# Fitting a minibinder to a Tepidicella Hpt domain

A phenylalanine, its aromatic ring surrounded by binder side chains, marks this largely helical site on an Hpt domain-containing protein from Tepidicella.

The target sequence is: MTGCLPEGLSAPEREAVSRYFEGDAQLFIAFRASCLTQFRQDFSAAEHALATADRAALRRIVHSLKSVCLTLGQADLSAQARRLEAEVPMAAWADVEAGWRRLQQGMRAAWAIPD

The 64-residue starting minibinder is: MIVFSEKTIKVLERMVKRFAEEVGGNPERLRELIEKLENASSEDIEEIIAEFVELKFEIRKRED

The predicted pose of the binder on its target:
């Protein structure tokens, strides 16, 4: 199946299972798989928002990712998303784009998401 | 294929209800999903998880 099929969850993921999934690791794995499918759509939507300078759309995407990353055990990525969410409305656009690229790269690395 | 217990149905139901409380506005699609879970069997769970995740990603745009 996947590389995590033998239940090789990381320590942060096991903590998320306990905290958000009431200890149900199989539910966590199914939930994570569905989230990975949705991340592709969010990456595409974020690229569109960047190309059209749509701050509101990007902020909404980042807001959602903040919650999902935390639920999946990626507290550092969630914190990056929180900071970016606060910056998107008013920060210089170059800084917003750099923040998005950093968050996206971290997510791709965390879940082995291809380009 | 993942085999889910009836305990898992209850966990998922609580997760959906908690999300509904967090977003407010009592979205109809979340209420429908909760009702679906009340009648669900283990065979339904993968589809319901996919629907829940889709809603989490969509509803972020209407958060109050």
């Amino acid at each position: 199946m996947t590389g995590c099929l033998p239940e090789g969850l990381s320590a942060p993921e096991r903590e998320a299972v306990s905290r958000y999934f009431e200890g149900d690791a199989q539910l966590f794995i199914a939930f994570r798989a569905s989230c990975l499918t949705q991340f592709r759509q969010d990456f595409s939507a974020a690229e569109h928002a960047l190309a059209t300078a749509d701050r509101a759309a990007l902020r909404r995407i980042v807001h959602s990712l903040k919650s999902v990353c935390l639920t999946l055990g990626q507290a550092d990525l969630s914190a990056q998303a929180r900071r970016l969410e606060a910056e998107v409305p008013m920060a210089a656009w170059a800084d917003v784009e750099a923040g998005w690229r950093r968050l996206q790269q971290g997510m791709r690395a965390a879940w082995a998401i291809p380009d | 294929m993942i085999v889910f217990s009836e305990k898992t149905i209850k966990v998922l139901e609580r997760m959906v209800k908690r999300f509904a409380e967090e977003v407010g506005g009592n979205p109809e699609r979340l209420r429908e999903l909760i009702e679906k879970l009340e009648n669900a069997s283990s065979e339904d769970i993968e589809e319901i998880i996919a629907e829940f995740v889709e809603l989490k990603f969509e509803i972020r745009k209407r958060e109050d």

That phenylalanine is target F31, and it meets binder M15 from helix 1 and I49, F52, V53 and K56 from helix 3. The site also includes the target's acidic E22 and D24 and a helical stretch from R59 to V68.

All structures and binding effects described here come from computation, and none has been measured. Each round makes substitutions in the parent sequence, meaning the best design so far, and is judged against it.

## Round 1: I34V

What happens when I34V shortens a side chain in binder helix 2?

Predicted binding is essentially unchanged, and the parent sequence stays. Neither isoleucine nor valine keeps in contact with the target, which may be why a methyl group makes so little difference. Elsewhere, binder L12 comes to rest against target L27, with no evident benefit.

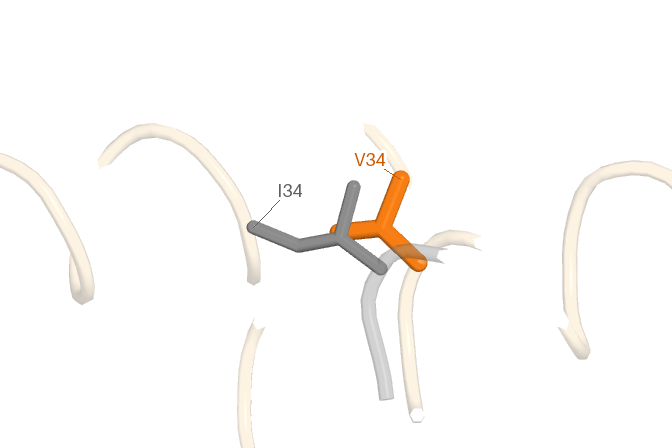
I34V is shown with the old side chain gray and the new one orange; target residues, blue in the close-ups, are too distant to appear here. Each close-up shows one of several predicted models, with close polar atoms joined by dashes; the text counts only contacts that most of the models share.

## Round 2: R14K

How does the design respond to R14K, an exchange of positive residues in helix 1?

R14K is predicted to be severely damaging and is dropped. Binder R14 forms a salt bridge with E22 in a target loop, whereas the lysine variant cannot be placed reliably on the target. Since the charge is preserved, arginine's longer reach and broad hydrogen-bonding tip are probably what matter.

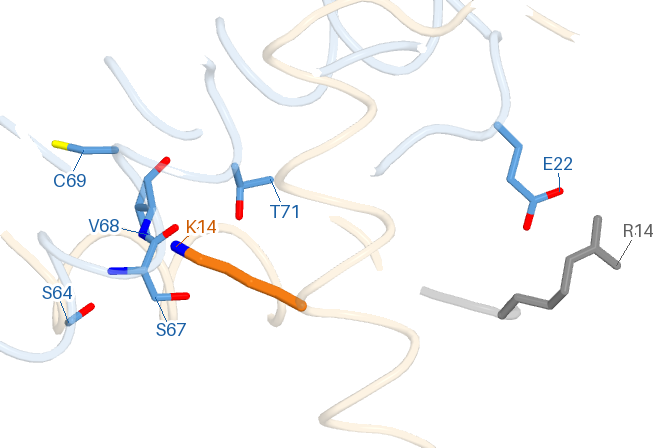
R14K is overlaid on the parent's pose, with target residues including E22, S67, V68 and T71.

## Round 3: V53T

What does V53T do by introducing a hydroxyl group into helix 3?

The variant is a much poorer predicted binder, so valine stays. Binder V53 nestles against target F31, S34 and C35, and with threonine no dependable complex emerges. The two side chains have nearly the same shape, which suggests that the cost lies in burying a polar group against a largely nonpolar surface.

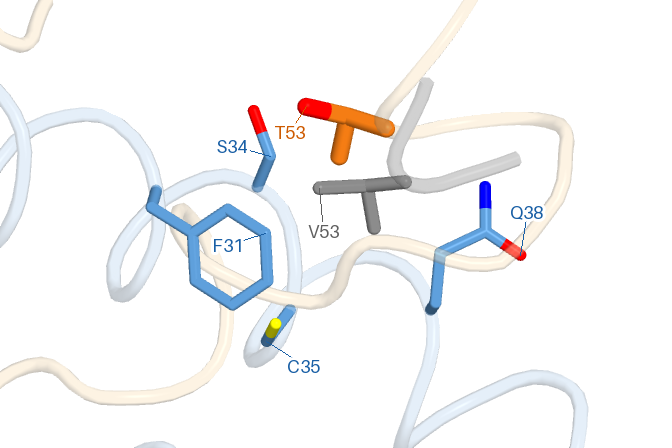
V53T is superimposed on the parent's pose beside target F31, S34, C35 and Q38.

## Round 4: I49V

What comes of trimming a methyl group from helix 3 with I49V?

I49V is computed to be favorable and enters the parent sequence. Isoleucine touches target L27, A30 and F31. Valine keeps A30 and F31 but gives up L27, which now meets binder L12. The smaller residue may let the helices settle more comfortably, although the L12 contact also appears in round 1 without a gain and is unlikely to be the whole explanation.

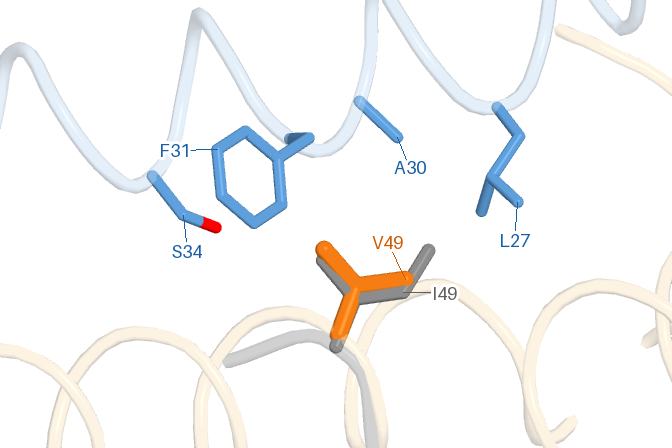
I49V appears with target L27, A30, F31 and S34.

## Round 5: V49A + F57L

How does helix 3 fare with the smaller side chains of V49A + F57L?

The pair is computed to be highly unfavorable, and neither substitution is kept. In the parent sequence, V49 lies against target A30 and F31, while F57 sits among target C35, Q38, F39, D42 and V68. The variant has no trustworthy bound arrangement. Lost nonpolar bulk is a plausible cause, but the effect cannot be assigned to either position.

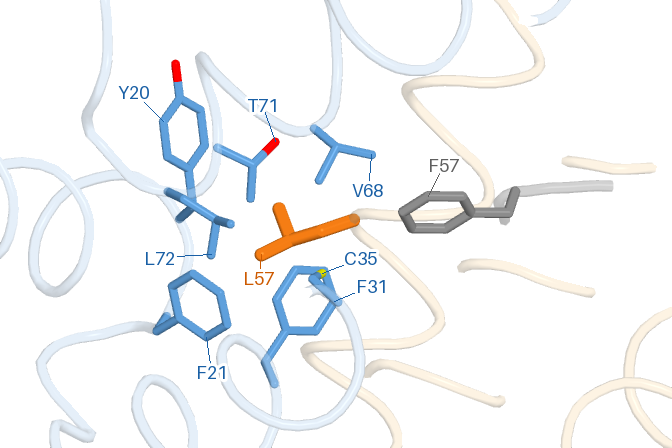
F57L is laid onto the parent's pose, with target residues including F31, C35 and V68.

## Round 6: R60K

Does R60K, late in binder helix 3, change predicted binding?

It gives a far poorer predicted binder and is discarded. The binder's R60 leans against target S64, and the lysine version yields no convincing placement. That modest contact does not explain so large a loss, though keeping a positive charge is evidently not enough.

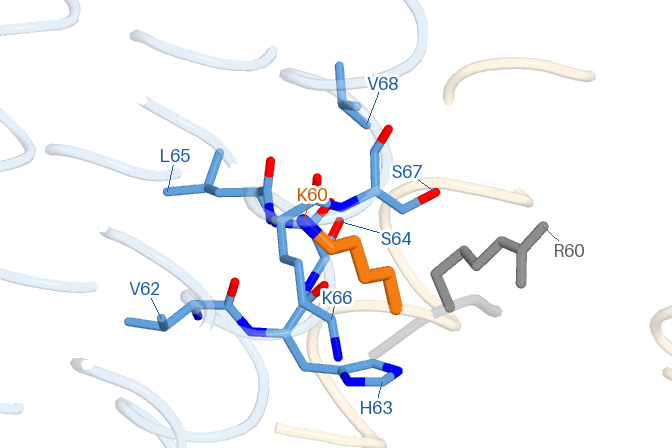
R60K is overlaid on the parent's pose alongside the target stretch from V62 to V68.

## Round 7: E63D

What follows when E63D shortens an acidic residue in the binder's tail?

E63D is predicted to be tolerated but brings no gain, so the parent sequence stands. Glutamate only grazes target H63 in the current parent, and aspartate has no lasting partner. A salt bridge from binder D64 to target R59 also disappears, suggesting that these tail contacts contribute little.

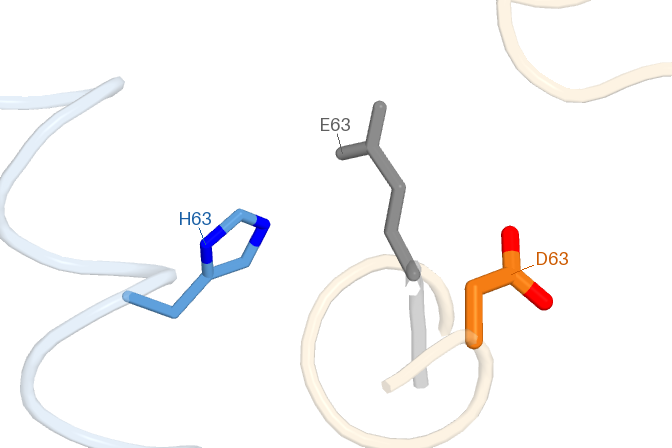
E63D is shown near target H63.

## Round 8: E54K + K61Q

What is the effect of E54K + K61Q, which reverses one charge in helix 3 and removes another?

The computed effect is about neutral, and the pair is not carried forward. Binder E54 brushes target Q38, while K54 makes no persistent contact. Binder K61 forms a salt bridge with target D42 and lies along target R60, I61 and S64. Glutamine preserves that packing and hydrogen-bonds to D42 and the backbone of target R60, which may compensate for the lost charge pair.

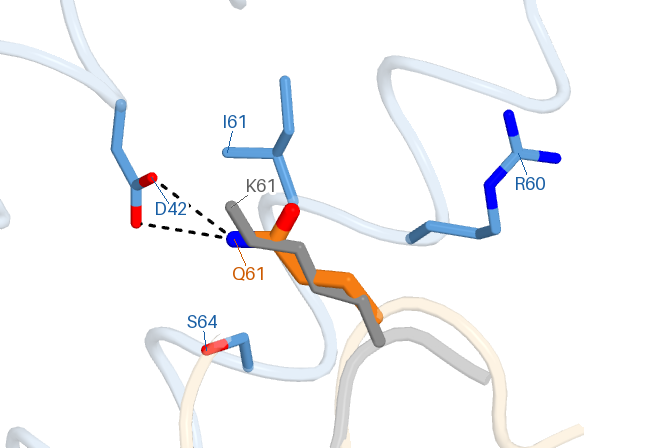
K61Q appears among target D42, R60, I61 and S64.

## Round 9: F4M + R60K

How do F4M + R60K, near opposite ends of the binder chain, work together?

Together they are predicted to be very damaging and are set aside. In the parent sequence, F4 in the opening loop rests on target Q26 and A30, and R60 meets target S64. The variant's position on the target is uncertain. Because R60K alone causes a large loss, this round says little about methionine at position 4.

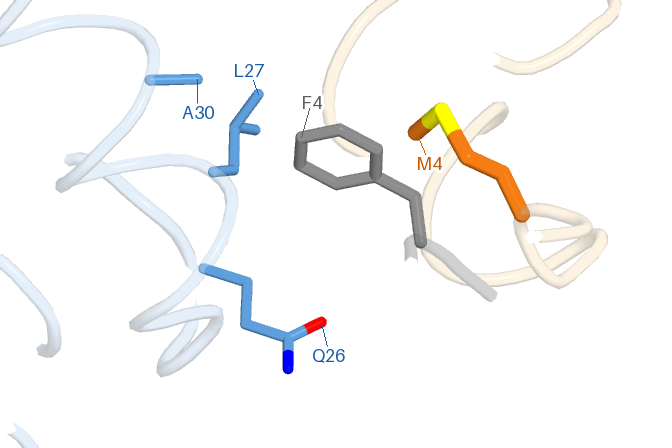
F4M is superimposed on the parent's pose near target Q26, L27 and A30.

## Round 10: F57I

What happens when F57I trades an aromatic ring in helix 3 for a branched side chain?

The result is a much poorer predicted binder, and phenylalanine is retained. Binder F57 spans target C35, Q38, F39, D42 and V68, but no reliable complex is found with isoleucine. This pocket probably needs the ring's length and flat surface as well as its hydrophobicity. That reading also fits round 5, where leucine occupies the position.

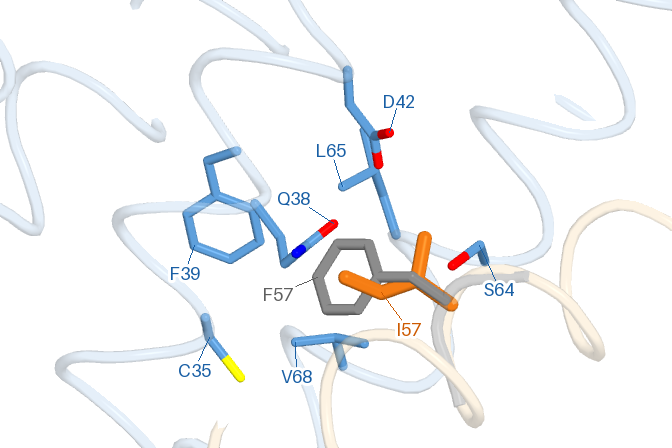
F57I is laid onto the parent's pose, with target residues including C35, Q38, F39, D42 and V68.

## Round 11: V3A

Does V3A, in the binder's opening loop, make a difference?

V3A is computed to be roughly neutral, leaving the parent sequence as it is. Valine only skims target Q26, and alanine has no consistent contact, so there seems to be little here to lose.

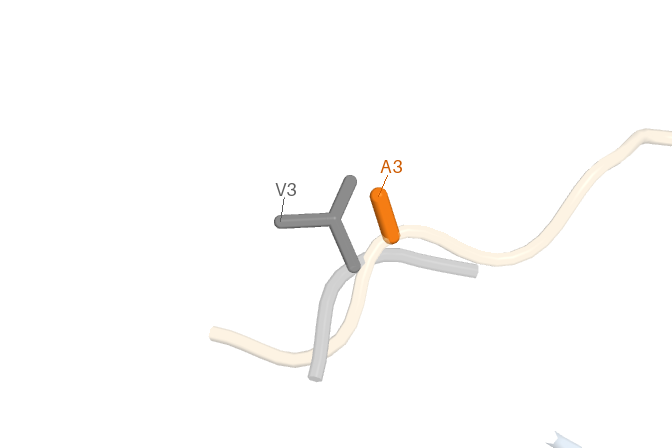
V3A is shown with no target residue close enough to draw.

## Round 12: K56E

How does the charge reversal K56E in helix 3 play out?

K56E is computed to be strongly unfavorable and is rejected. Binder K56 lies against target F31, while the glutamate variant lacks a credible binding mode. Lysine can lay its long hydrocarbon stem along an aromatic ring and offer a positive charge to the electron-rich face. A shorter, negative side chain probably suits that neighbor poorly.

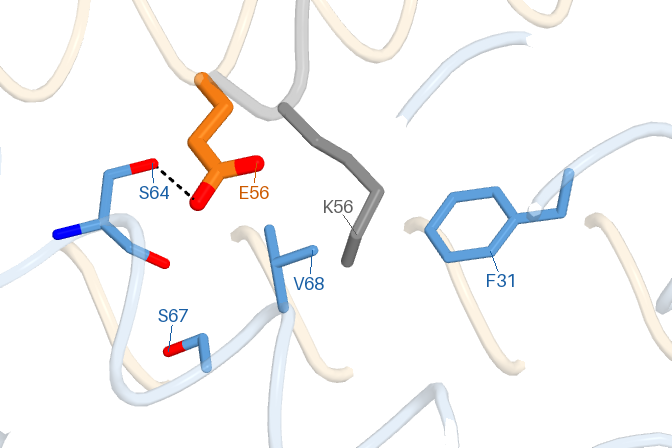
K56E appears with target F31, S64, S67 and V68.

## Round 13: L12F + E54N

What results from L12F + E54N, which enlarges a helix 1 residue and neutralizes one in helix 3?

This variant is a poorer predicted binder, so the parent sequence holds. Binder position 12 still meets target L27, and position 54 still glances off target Q38. The losses are elsewhere: binder V49 parts from target F31, and binder D64 loses its salt bridge to target R59. The larger ring might nudge the binder out of place, but neither substitution is tested alone.

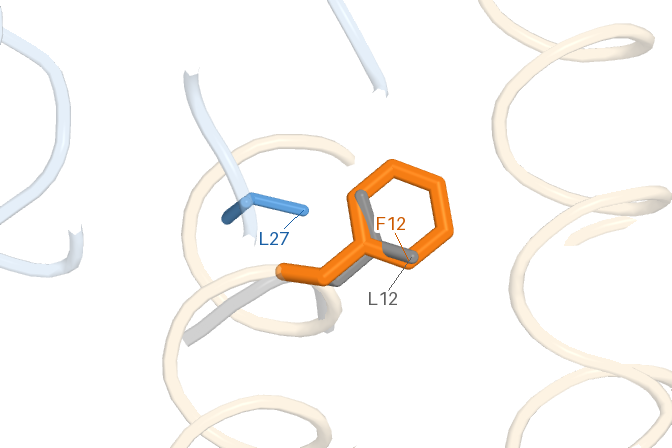
L12F is shown beside target L27.

## Round 14: F4L

What does F4L do in the opening loop?

F4L is predicted to be highly damaging and is not adopted. Binder F4 covers target Q26 and A30, and with leucine the complex cannot be modelled with confidence. A broad ring may lie over the small A30 side chain in a way that branched leucine cannot match.

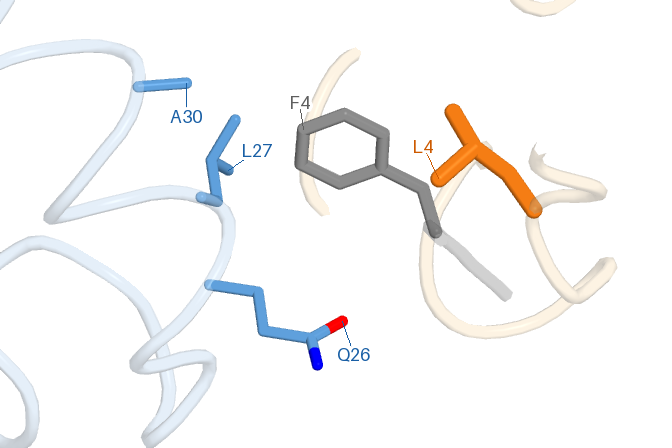
F4L is overlaid on the parent's pose next to target Q26, L27 and A30.

## Round 15: D64P

How does the binder fare when D64P puts proline at its C terminus?

D64P is predicted to be advantageous and joins the parent sequence. Aspartate forms a salt bridge with target R59, whereas proline makes only glancing contact with it, so the contacts do not account for the gain. One possibility is that proline's ring restricts the tail to a useful shape.

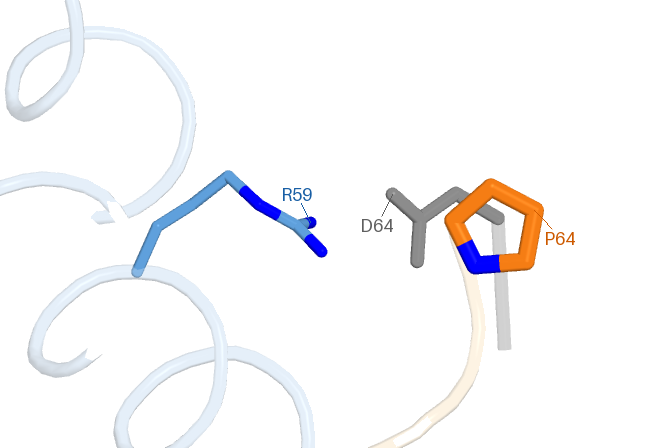
D64P appears next to target R59.

## Round 16: V3N

What changes when V3N makes a residue in the opening loop polar?

Very little changes in predicted binding, and valine remains. Its faint contact with target Q26 is absent with asparagine. Taken with V3A, this suggests that binder position 3 is peripheral to the interface.

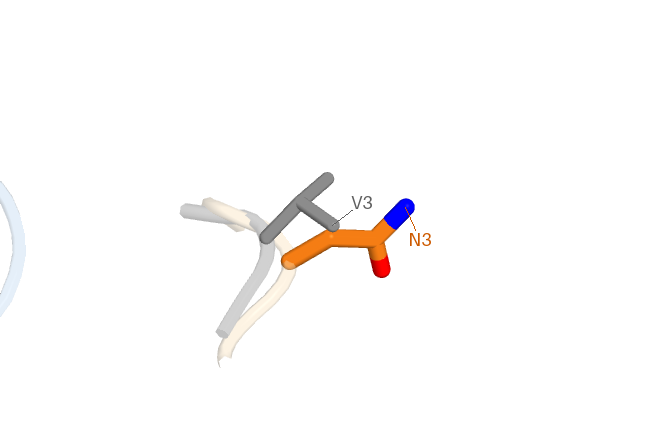
V3N is shown without target residues, as none is near enough.

## Round 17: F4L

How does F4L behave now that the parent sequence carries P64?

It again makes a far poorer predicted binder and is dropped. This time a bound structure is available, in which leucine fails to keep phenylalanine's contacts with target Q26 and A30. Binder K56 also leaves target F31, and binder K61 loses both its backbone hydrogen bond with target R60 and its contact with target I61. These distant changes suggest that F4 helps orient the whole binder.

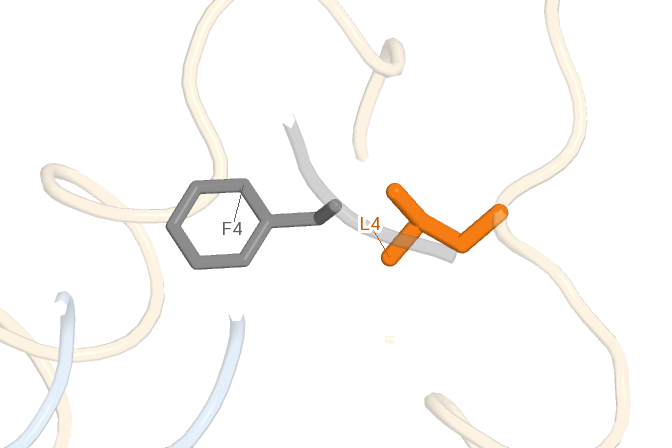
F4L is shown with the old binder laid onto the new pose and no target residue close enough to draw.

## Round 18: R60L + E63Q

What happens when R60L + E63Q removes charges from binder helix 3 and the tail?

The pair yields a better predicted binder and becomes part of the parent sequence. Leucine keeps arginine's packing against target S64 and S67 while giving up a hydrogen bond to S67. Glutamine retains glutamate's backbone hydrogen bond with target R59 and its hydrogen bond to target H63, and now also rests against H63. Binder K61 loses its backbone hydrogen bond with target R60.

A closer fit may outweigh the lost hydrogen bonds, though neither substitution can be credited alone. Binder position 60 evidently needs no positive charge in this setting, so the loss with lysine may reflect its shape or where it places its charge.

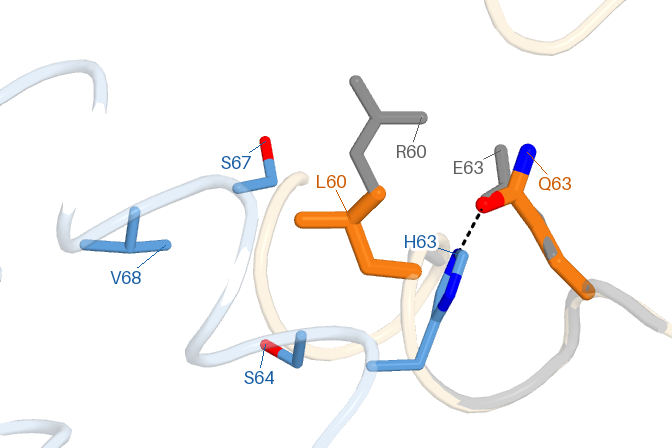
R60L + E63Q is shown with target H63, S64, S67 and V68.

## Round 19: K7R + T8S

What do the neighboring substitutions K7R + T8S do in helix 1?

They are predicted to be tolerated, with no net advantage, and are not kept. Binder K7 has no regular target partner, while arginine forms a salt bridge with target E22 and a hydrogen bond to its backbone. Serine keeps threonine's hydrogen bond to target D24 but loses its packing against D24 and L27. Binder F4 gains contact with target L27. The gains and losses may simply cancel.

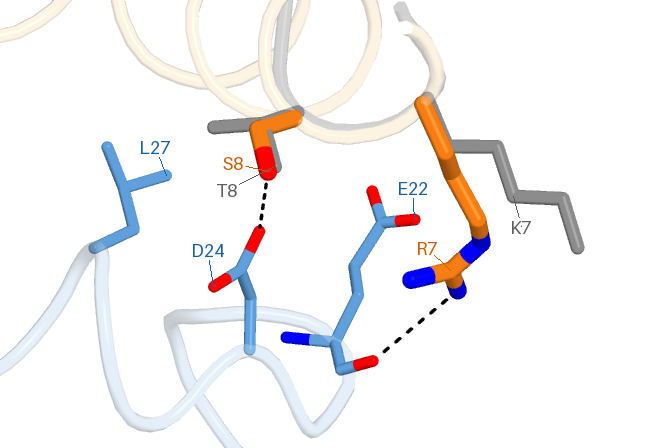
K7R + T8S appears with target E22, D24 and L27.

## The resulting design

The best design overall comes from round 18 and carries I49V + R60L + E63Q + D64P. It is a far better predicted binder than the starting design, and its interface is modelled with confidence.

Its sequence is: MIVFSEKTIKVLERMVKRFAEEVGGNPERLRELIEKLENASSEDIEEIVAEFVELKFEILKRQP

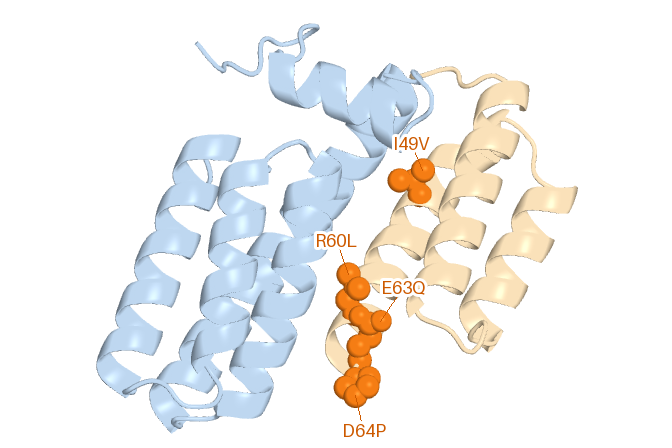
The whole final complex shows the target in pale blue and the binder in pale orange, with side chains that differ from the start as orange spheres.

## What does this target want from a binder?

The predictions favor close nonpolar packing around target F31. Valine is preferred to isoleucine at binder position 49 and to threonine at 53, and lysine is strongly preferred to glutamate at 56. Binder M15 and F52 complete this cluster but are untested. On either side, the predictions favor aromatic rings: binder F4 near target Q26, and F57 in the pocket that includes target C35, F39 and V68. They also favor arginine at binder position 14, facing target E22.

Toward the binder's C terminus, the favored combination is L60 with Q63, followed by P64. Binder positions 3 and 34 tolerate the changes tried, as do the pairs 7 and 8, and 54 and 61.

The changes to avoid, by these predictions, are aliphatic replacements for binder F4 or F57, a hydroxyl at 53, an acid at 56, and lysine at 14 or 60. Several look conservative on paper, but at this site matching a side chain's charge, size or hydrophobicity alone is often not enough to preserve predicted binding.